# Nanobody design against a bacterial lipoprotein

Target, a bacterial lipoprotein: MLLAGCAKNNVTILNSGTNEWSQIQLNGGGQQFKIDGLKGGDSKGFSFKSKKEDGGVITGNLDGKEIKSEIGYFTPNIGNNIKIILDDQGGIEIKNLPVK

Starting nanobody, numbered sequentially like the target: EVQLVESGGGLVQAGGSLRLSCAASGSISNAINLGWYRQAPGKQRVVVASIDSENVPGYSNSVKGRFTISRDNAKNTVYLQMNSLKPEDTAVYYCWLYGPGRKKYWGQGTQVTVSS

Co-folded model of the target and the binder:
């Protein structure tokens, strides 16, 4: 994979609820990111290039339960702009936004 | 299980246009990602266009501004409008679907040949 052909991804994780999510792990495109805790109202963003093709996954813990969601498909040639919205009911909403 | 069948390929002169279609044997409404890949002779198969569940398209730099991907969920069909074709666009074009459970489906491919 040549660096000139790699497109940039932006992924933002927002806790829209009041309860803390913990042990958040984001995997996609051969990259991995972790958040130990994300308090209600807080957000965290990641900007990265995919190293390979891979289906994306987020996992996290809310009130002792592990919750998992697929978040799309990552390729080196096409960038993604993704907002992931966590709530107090264990919901994970994935919003795909236009790439600027 | 989803089967994908491409159509619309052919021979075209540089500067011309083609529209590819990909008919799915089942619903595409819950697909996580749909796309078009191409493989030129002696090259790796690479993605050129994709479209997600919210109809947000993405394009590789090599086709951006010339190709347009779209989908029609009612017809279970994905399209690729290819304008301003160049000889380097010559390839077998494959439809691709990524579904829940990390399931991947490929079409058989359709040949696009762009003559100078």
């Amino acid at each position: 994979m040549l660096l000139a052909g790699c497109a940039k991804n932006n992924v933002t994780i927002l806790n829209s609820g009041t309860n803390e999510w913990s042990q958040i792990q984001l995997n996609g495109g051969g990259q991995q990111f972790k958040i130990d805790g994300l308090k209600g109202g807080d957000s965290k963003g990641f900007s990265f290039k995919s190293k390979k093709e891979d289906g994306g996954v987020i996992t996290g813990n809310l009130d002792g339960k592990e919750i998992k969601s697929e978040i799309g498909y990552f390729t080196p040639n096409i960038g993604n702009n993704i907002k992931i919205i966590l709530d107090d009911q264990g919901g994970i909403e994935i919003k795909n936004l236009p790439v600027k | 299980e989803v089967q994908l069948v491409e159509s619309g390929g052919g021979l075209v002169q540089a500067g011309g246009s083609l529209r590819l279609s990909c008919a799915a044997s089942g619903s595409i409404s819950n697909a996580i990602n749909l796309g078009w890949y191409r493989q030129a002779p002696g090259k790796q198969r690479v993605v050129v266009a994709s479209i997600d569940s919210e109809n947000v398209p993405g394009y590789s730099n090599s086709v951006k501004g010339r190709f347009t991907i779209s989908r029609d969920n009612a017809k279970n069909t994905v399209y690729l409008q290819m304008n301003s074709l160049k000889p380097e666009d010559t390839a077998v074009y494959y439809c691709w679907l990524y579904g829940p459970g990390r399931k991947k489906y490929w079409g058989q491919g359709t040949q696009v040949t762009v003559s100078s």

All structures and binding outcomes here are computed predictions rather than experimental measurements.

## 1. Tyr98→His

The Tyr98→His variant showed far poorer predicted binding than the starting design. Tyr98, in the nanobody's CDR3, had rested against target Gly55 and Tyr73. With histidine, the complex could not be modelled reliably, suggesting that a smaller, more polar ring could not replace tyrosine.

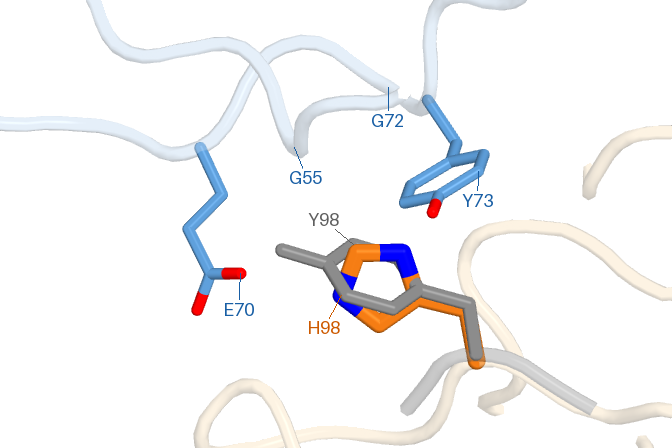
Tyr98→His overlaid on the earlier pose near Gly55 and Tyr73, with the old side chain gray, the new one orange and target residues blue. These views use one predicted model apiece and draw its polar contacts as dashes; the text goes by what most predictions agree on, which may be fewer bonds.

## 2. Tyr98→Glu

The Tyr98→Glu variant was predicted to bind much less strongly. Again no reliable binding geometry emerged. Both replacements suggested that target Gly55 and Tyr73 suited a broad, largely nonpolar ring, and the starting design remained the current lead.

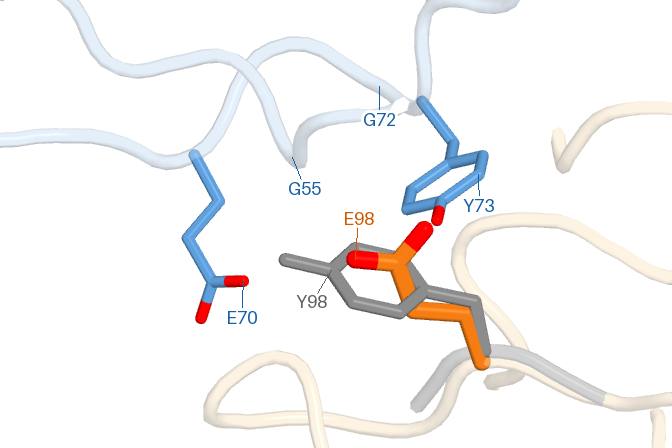
Tyr98→Glu overlaid on the earlier pose near target Gly55, Glu70, Gly72 and Tyr73.

## 3. Lys104→Leu

Applied to the current lead, Lys104→Leu in CDR3 disfavored predicted binding. Leucine lay against target Tyr73, which lysine had only grazed, and gains elsewhere included a salt bridge from nanobody Arg45 to target Glu53. However, nanobody Tyr37 lost its hydrogen bond and packing with Glu53, and Ile32 left target Gly72. These losses may have outweighed the gains.

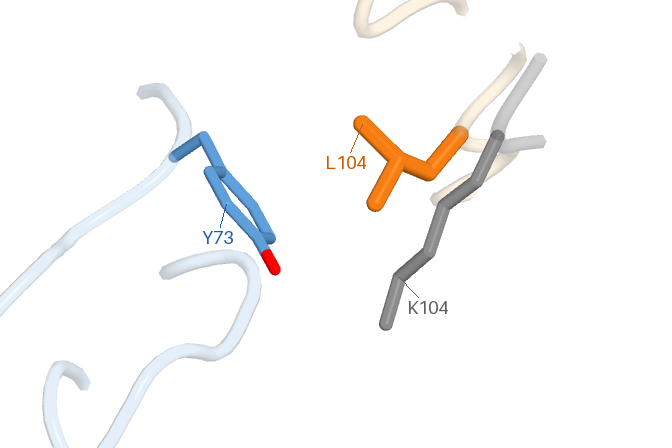
Lys104→Leu beside target Tyr73.

## 4. Val56→Leu

The Val56→Leu variant showed essentially unchanged predicted binding and was not kept. This CDR2 valine had contacted target Asn96 and Leu97. Leucine also reached Pro98, but that extra contact brought no clear benefit.

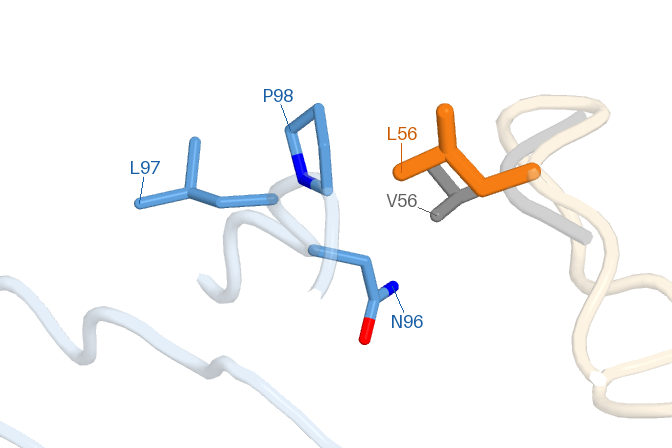
Val56→Leu beside target Asn96, Leu97 and Pro98.

## 5. Val56→Ala

The Val56→Ala variant was expected to bind less strongly. Alanine lost target Leu97 and only brushed Asn96, so a methyl group appeared too small to cover this patch.

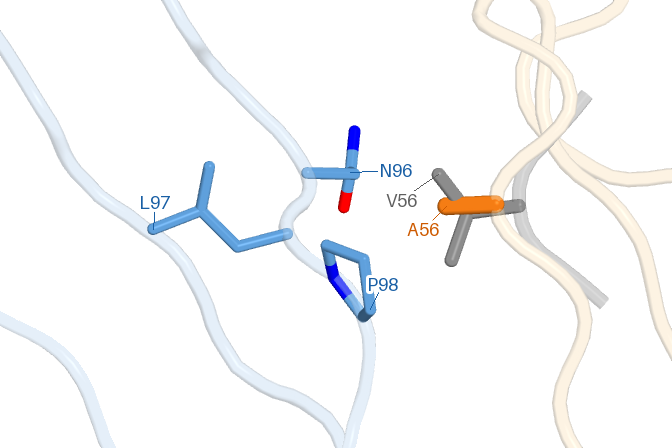
Val56→Ala beside target Asn96, Leu97 and Pro98.

## 6. Tyr59→Trp

In the current lead, Tyr59→Trp disfavored modelled binding. Both rings at this CDR2 position made only marginal contact with target Asn77 and Ile78. The backbone of framework residue Val47 lost its hydrogen bond to target Asn77, so the larger ring may have disturbed the neighboring fit.

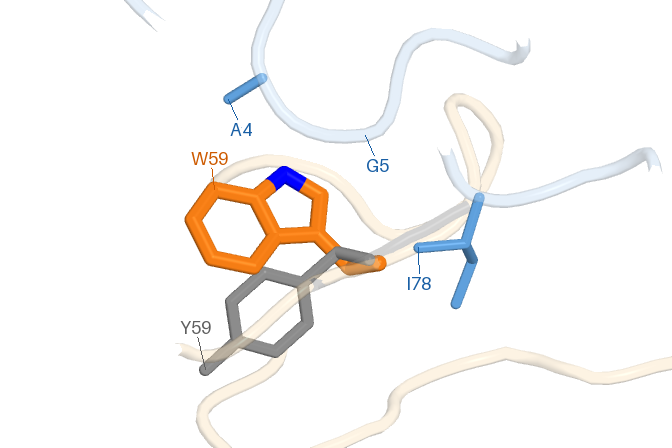
Tyr59→Trp with target Ala4, Gly5 and Ile78.

## 7. Val56→Tyr

The Val56→Tyr variant showed better predicted binding and became the current lead. Tyrosine extended valine's contact with target Asn96 and Leu97 to Pro98, and nanobody Ser53 gained a hydrogen bond to Asn96. Leucine had also reached Pro98, so the advantage more likely came from the flat ring's fit, the added hydrogen bond, or both.

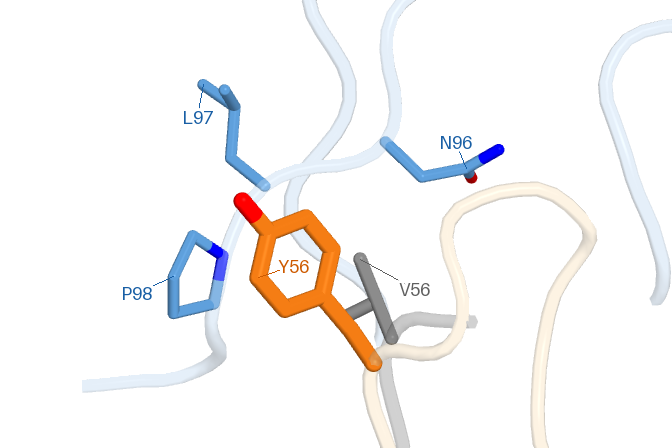
Val56→Tyr beside target Asn96, Leu97 and Pro98.

## 8. Gly58→Ser

The Gly58→Ser variant was predicted to bind much less strongly. This CDR2 glycine had been just within reach of target Ile78. Serine pressed against it and hydrogen-bonded to the backbone of target Gly79, but the bond from the nanobody's Val47 backbone to target Asn77 disappeared. Even a small side chain may have displaced this target loop.

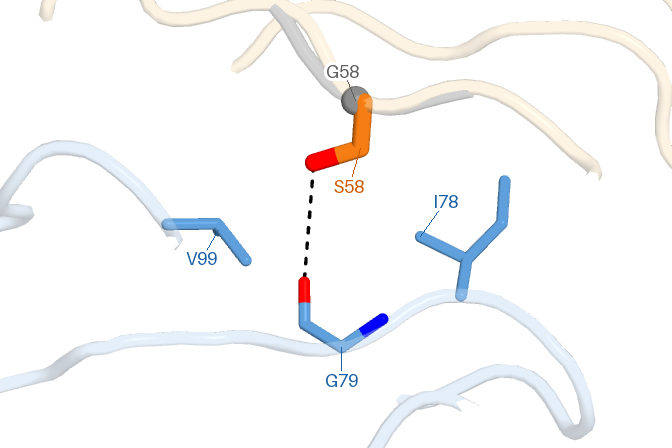
Gly58→Ser beside target Ile78, Gly79 and Val99.

## 9. Lys104→Leu with Tyr56 present

Applied to the current lead, which now carried Tyr56, Lys104→Leu again disfavored predicted binding. Lysine already lay against target Tyr73 here, so leucine added no new partner. Nanobody Arg45 gained its salt bridge to target Glu53 and Tyr98 reached target Gly72, but the Tyr37–Glu53 and Ile32–Gly72 contacts were lost as before. The repetition suggested an unfavorable shift across this side of the interface.

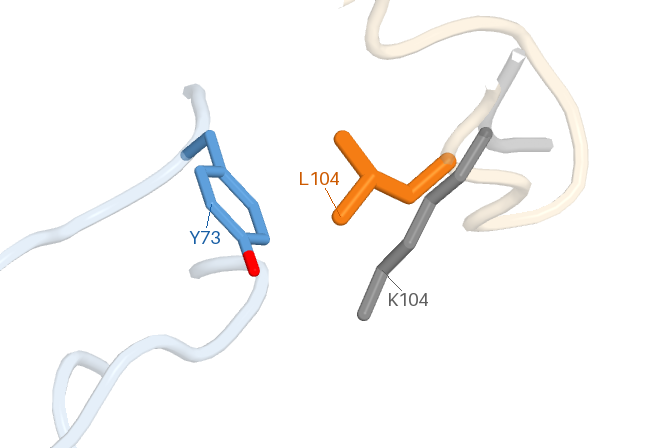
Lys104→Leu beside target Tyr73.

## 10. Glu54→Asp

The Glu54→Asp variant showed better predicted binding and became the current lead, retaining Tyr56. Both acids at this CDR2 position touched target Asn96 and hydrogen-bonded to its backbone and side chain. The unchanged contacts did not explain the gain, although a shorter side chain can sacrifice less flexibility on binding.

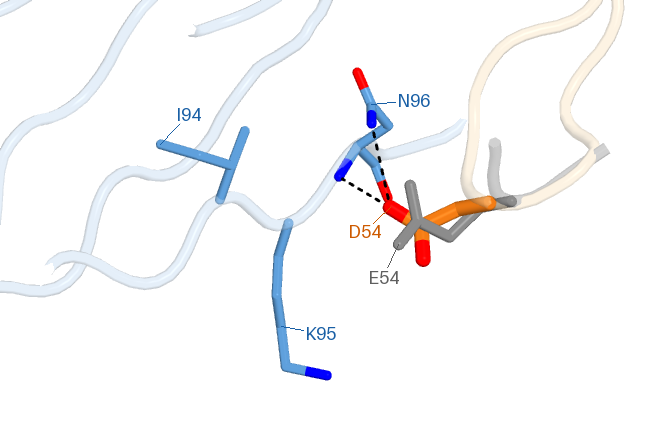
Glu54→Asp beside target Ile94, Lys95 and Asn96.

## 11. Trp96→Val

The Trp96→Val variant was expected to bind about as strongly and was not adopted. This CDR3 tryptophan had leaned on target Tyr73, whereas valine made no lasting contact, and nanobody Arg102 lost its packing with target Gly55. Nanobody Lys104 may have compensated by forming a salt bridge to target Glu53 and a hydrogen bond to Tyr73.

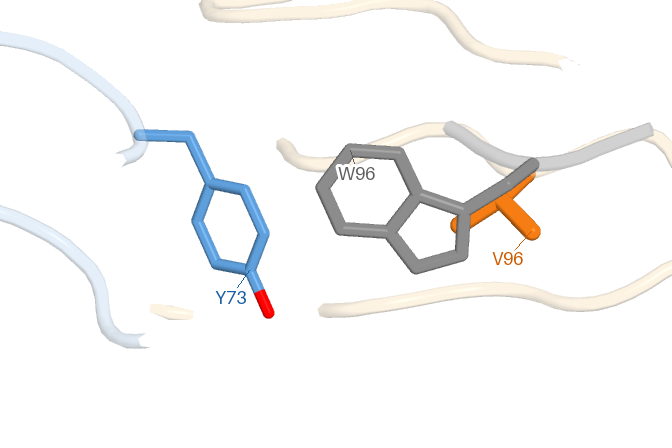
Trp96→Val beside target Tyr73.

## 12. Gly58→Pro

Introduced into the current lead, Gly58→Pro strongly disfavored predicted binding. Proline made fuller contact with target Ile78, and nanobody Asp52 gained a hydrogen bond to target Asn96. As with serine, though, the Val47–Asn77 bond was lost, and nanobody Arg102 also let go of target Gly55. Position 58 appeared to need glycine's small size or backbone freedom.

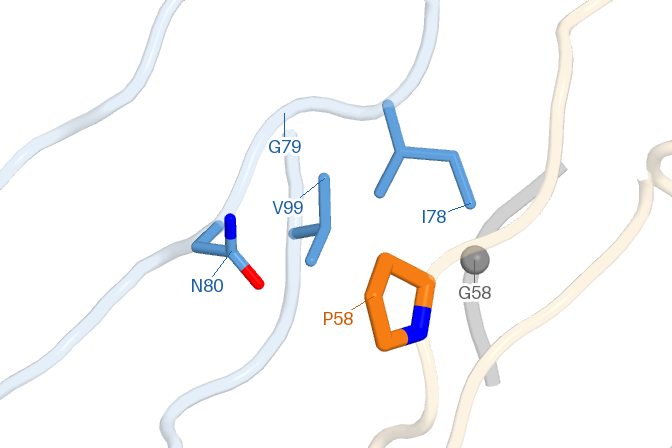
Gly58→Pro beside target Ile78, Gly79, Asn80 and Val99.

## 13. Arg102→Lys

The Arg102→Lys variant showed much the same predicted binding, so arginine stayed. In CDR3, it had touched target Gly55 and hydrogen-bonded to that residue's backbone. Lysine instead bonded through its own backbone to target Glu70, while retaining a long, positively charged side chain.

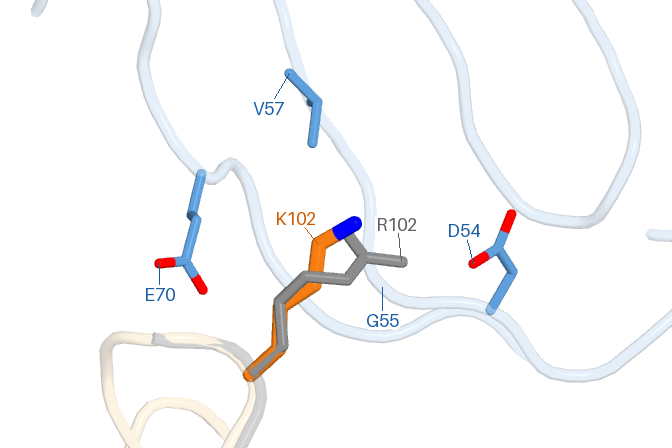
Arg102→Lys beside target Asp54, Gly55, Val57 and Glu70.

## 14. Tyr59→Glu

The Tyr59→Glu variant was predicted to bind about as strongly and was not carried forward. Glutamate, like tyrosine, only skimmed target Asn77 and Ile78, while nanobody Arg102 lost its packing with target Gly55. Unlike tryptophan, it preserved the Val47–Asn77 bond, consistent with a peripheral position that mattered mainly through its neighbors.

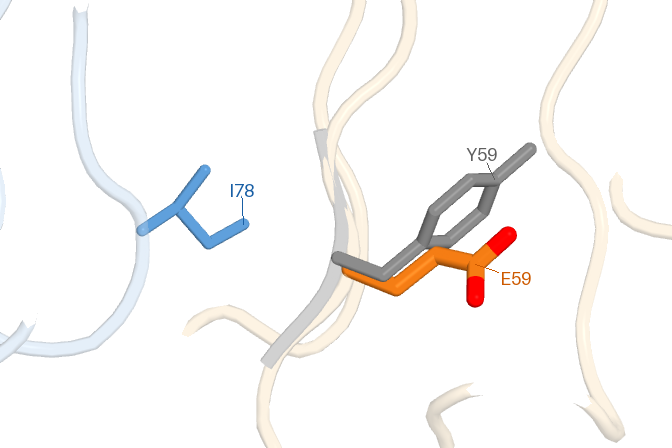
Tyr59→Glu near target Ile78.

## 15. Arg102→Val

Applied to the current lead, Arg102→Val disfavored computed binding. Valine traded the contacts with target Gly55 for a backbone hydrogen bond to target Glu70, just as lysine had, so contacts alone did not explain the difference. Length or positive charge may have mattered near the acidic target residues Asp54 and Glu70.

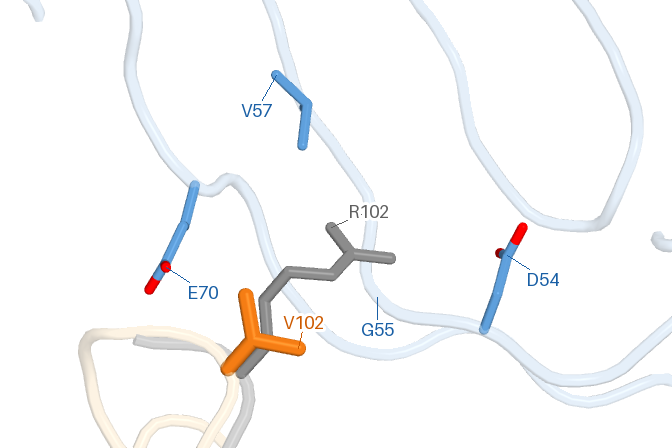
Arg102→Val beside target Asp54, Gly55, Val57 and Glu70.

## 16. Ser50→Arg

The Ser50→Arg variant showed better predicted binding and became the current lead. This CDR2 serine had scarcely reached target Ile78. Arginine lay against Ile78 and hydrogen-bonded to target Asn80 and the Gly79 backbone, plausibly because it combined a long nonpolar stem with a tip rich in donors. Elsewhere, nanobody Lys104 gained a hydrogen bond to target Tyr73, while Asn33 lost contact with it.

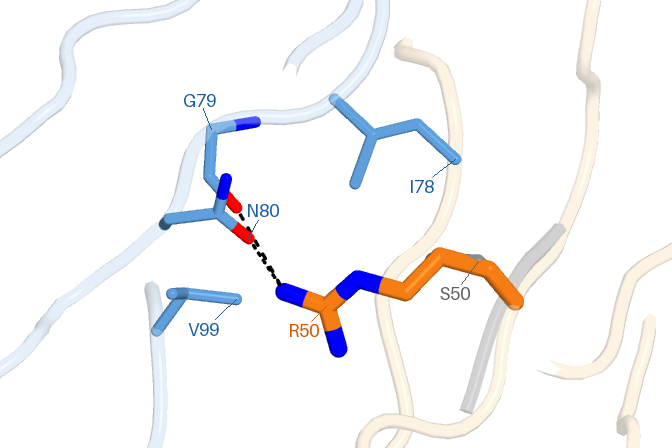
Ser50→Arg beside target Ile78, Gly79, Asn80 and Val99.

## 17. Asp54→Asn

The nanobody's Asp54→Asn variant was expected to bind about as strongly, and aspartate was retained. Asparagine kept the packing and hydrogen bonds with target Asn96. Given the earlier comparison with glutamate, a short polar side chain seemed more important than negative charge.

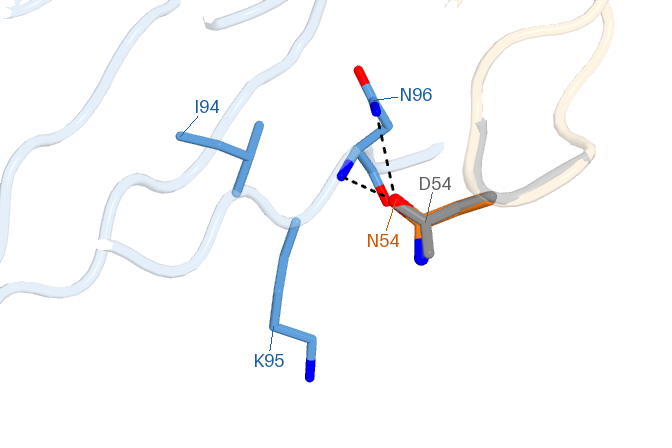
Nanobody Asp54→Asn beside target Ile94, Lys95 and Asn96.

## What the predictions favored

The best design combined Val56→Tyr, Glu54→Asp and Ser50→Arg. It was predicted to bind far better than the starting nanobody, with a confidently modelled interface.

Final sequence: EVQLVESGGGLVQAGGSLRLSCAASGSISNAINLGWYRQAPGKQRVVVARIDSDNYPGYSNSVKGRFTISRDNAKNTVYLQMNSLKPEDTAVYYCWLYGPGRKKYWGQGTQVTVSS

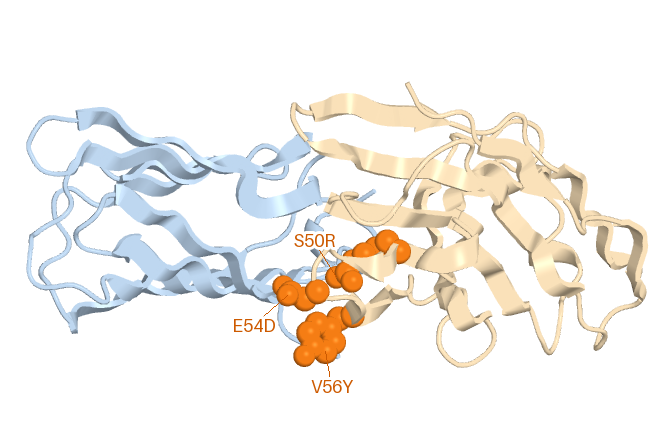
The final complex, with the target pale blue, the nanobody pale orange and side chains that differ from the start as orange spheres.

In CDR2, the predictions favored tyrosine at 56 across target Asn96, Leu97 and Pro98, and a short hydrogen-bonding residue, Asp or Asn, at 54 beside Asn96. Arginine at 50 suited the target's Ile78–Asn80 stretch.

In CDR3, they favored tyrosine at 98 and lysine at 104 against target Tyr73, and a long basic residue at 102. In the final model, Arg102 also formed a salt bridge with target Asp54. Nanobody position 96 tolerated valine, and 59 tolerated glutamate.

The predictions argued against replacing Gly58 or Tyr98, and against alanine at 56, tryptophan at 59, valine at 102 or leucine at 104. They also favored preserving the hydrogen bonds from framework Tyr37 to target Glu53 and from the Val47 backbone to target Asn77. Every design seen to lose either had poorer predicted binding, even when it gained contacts elsewhere.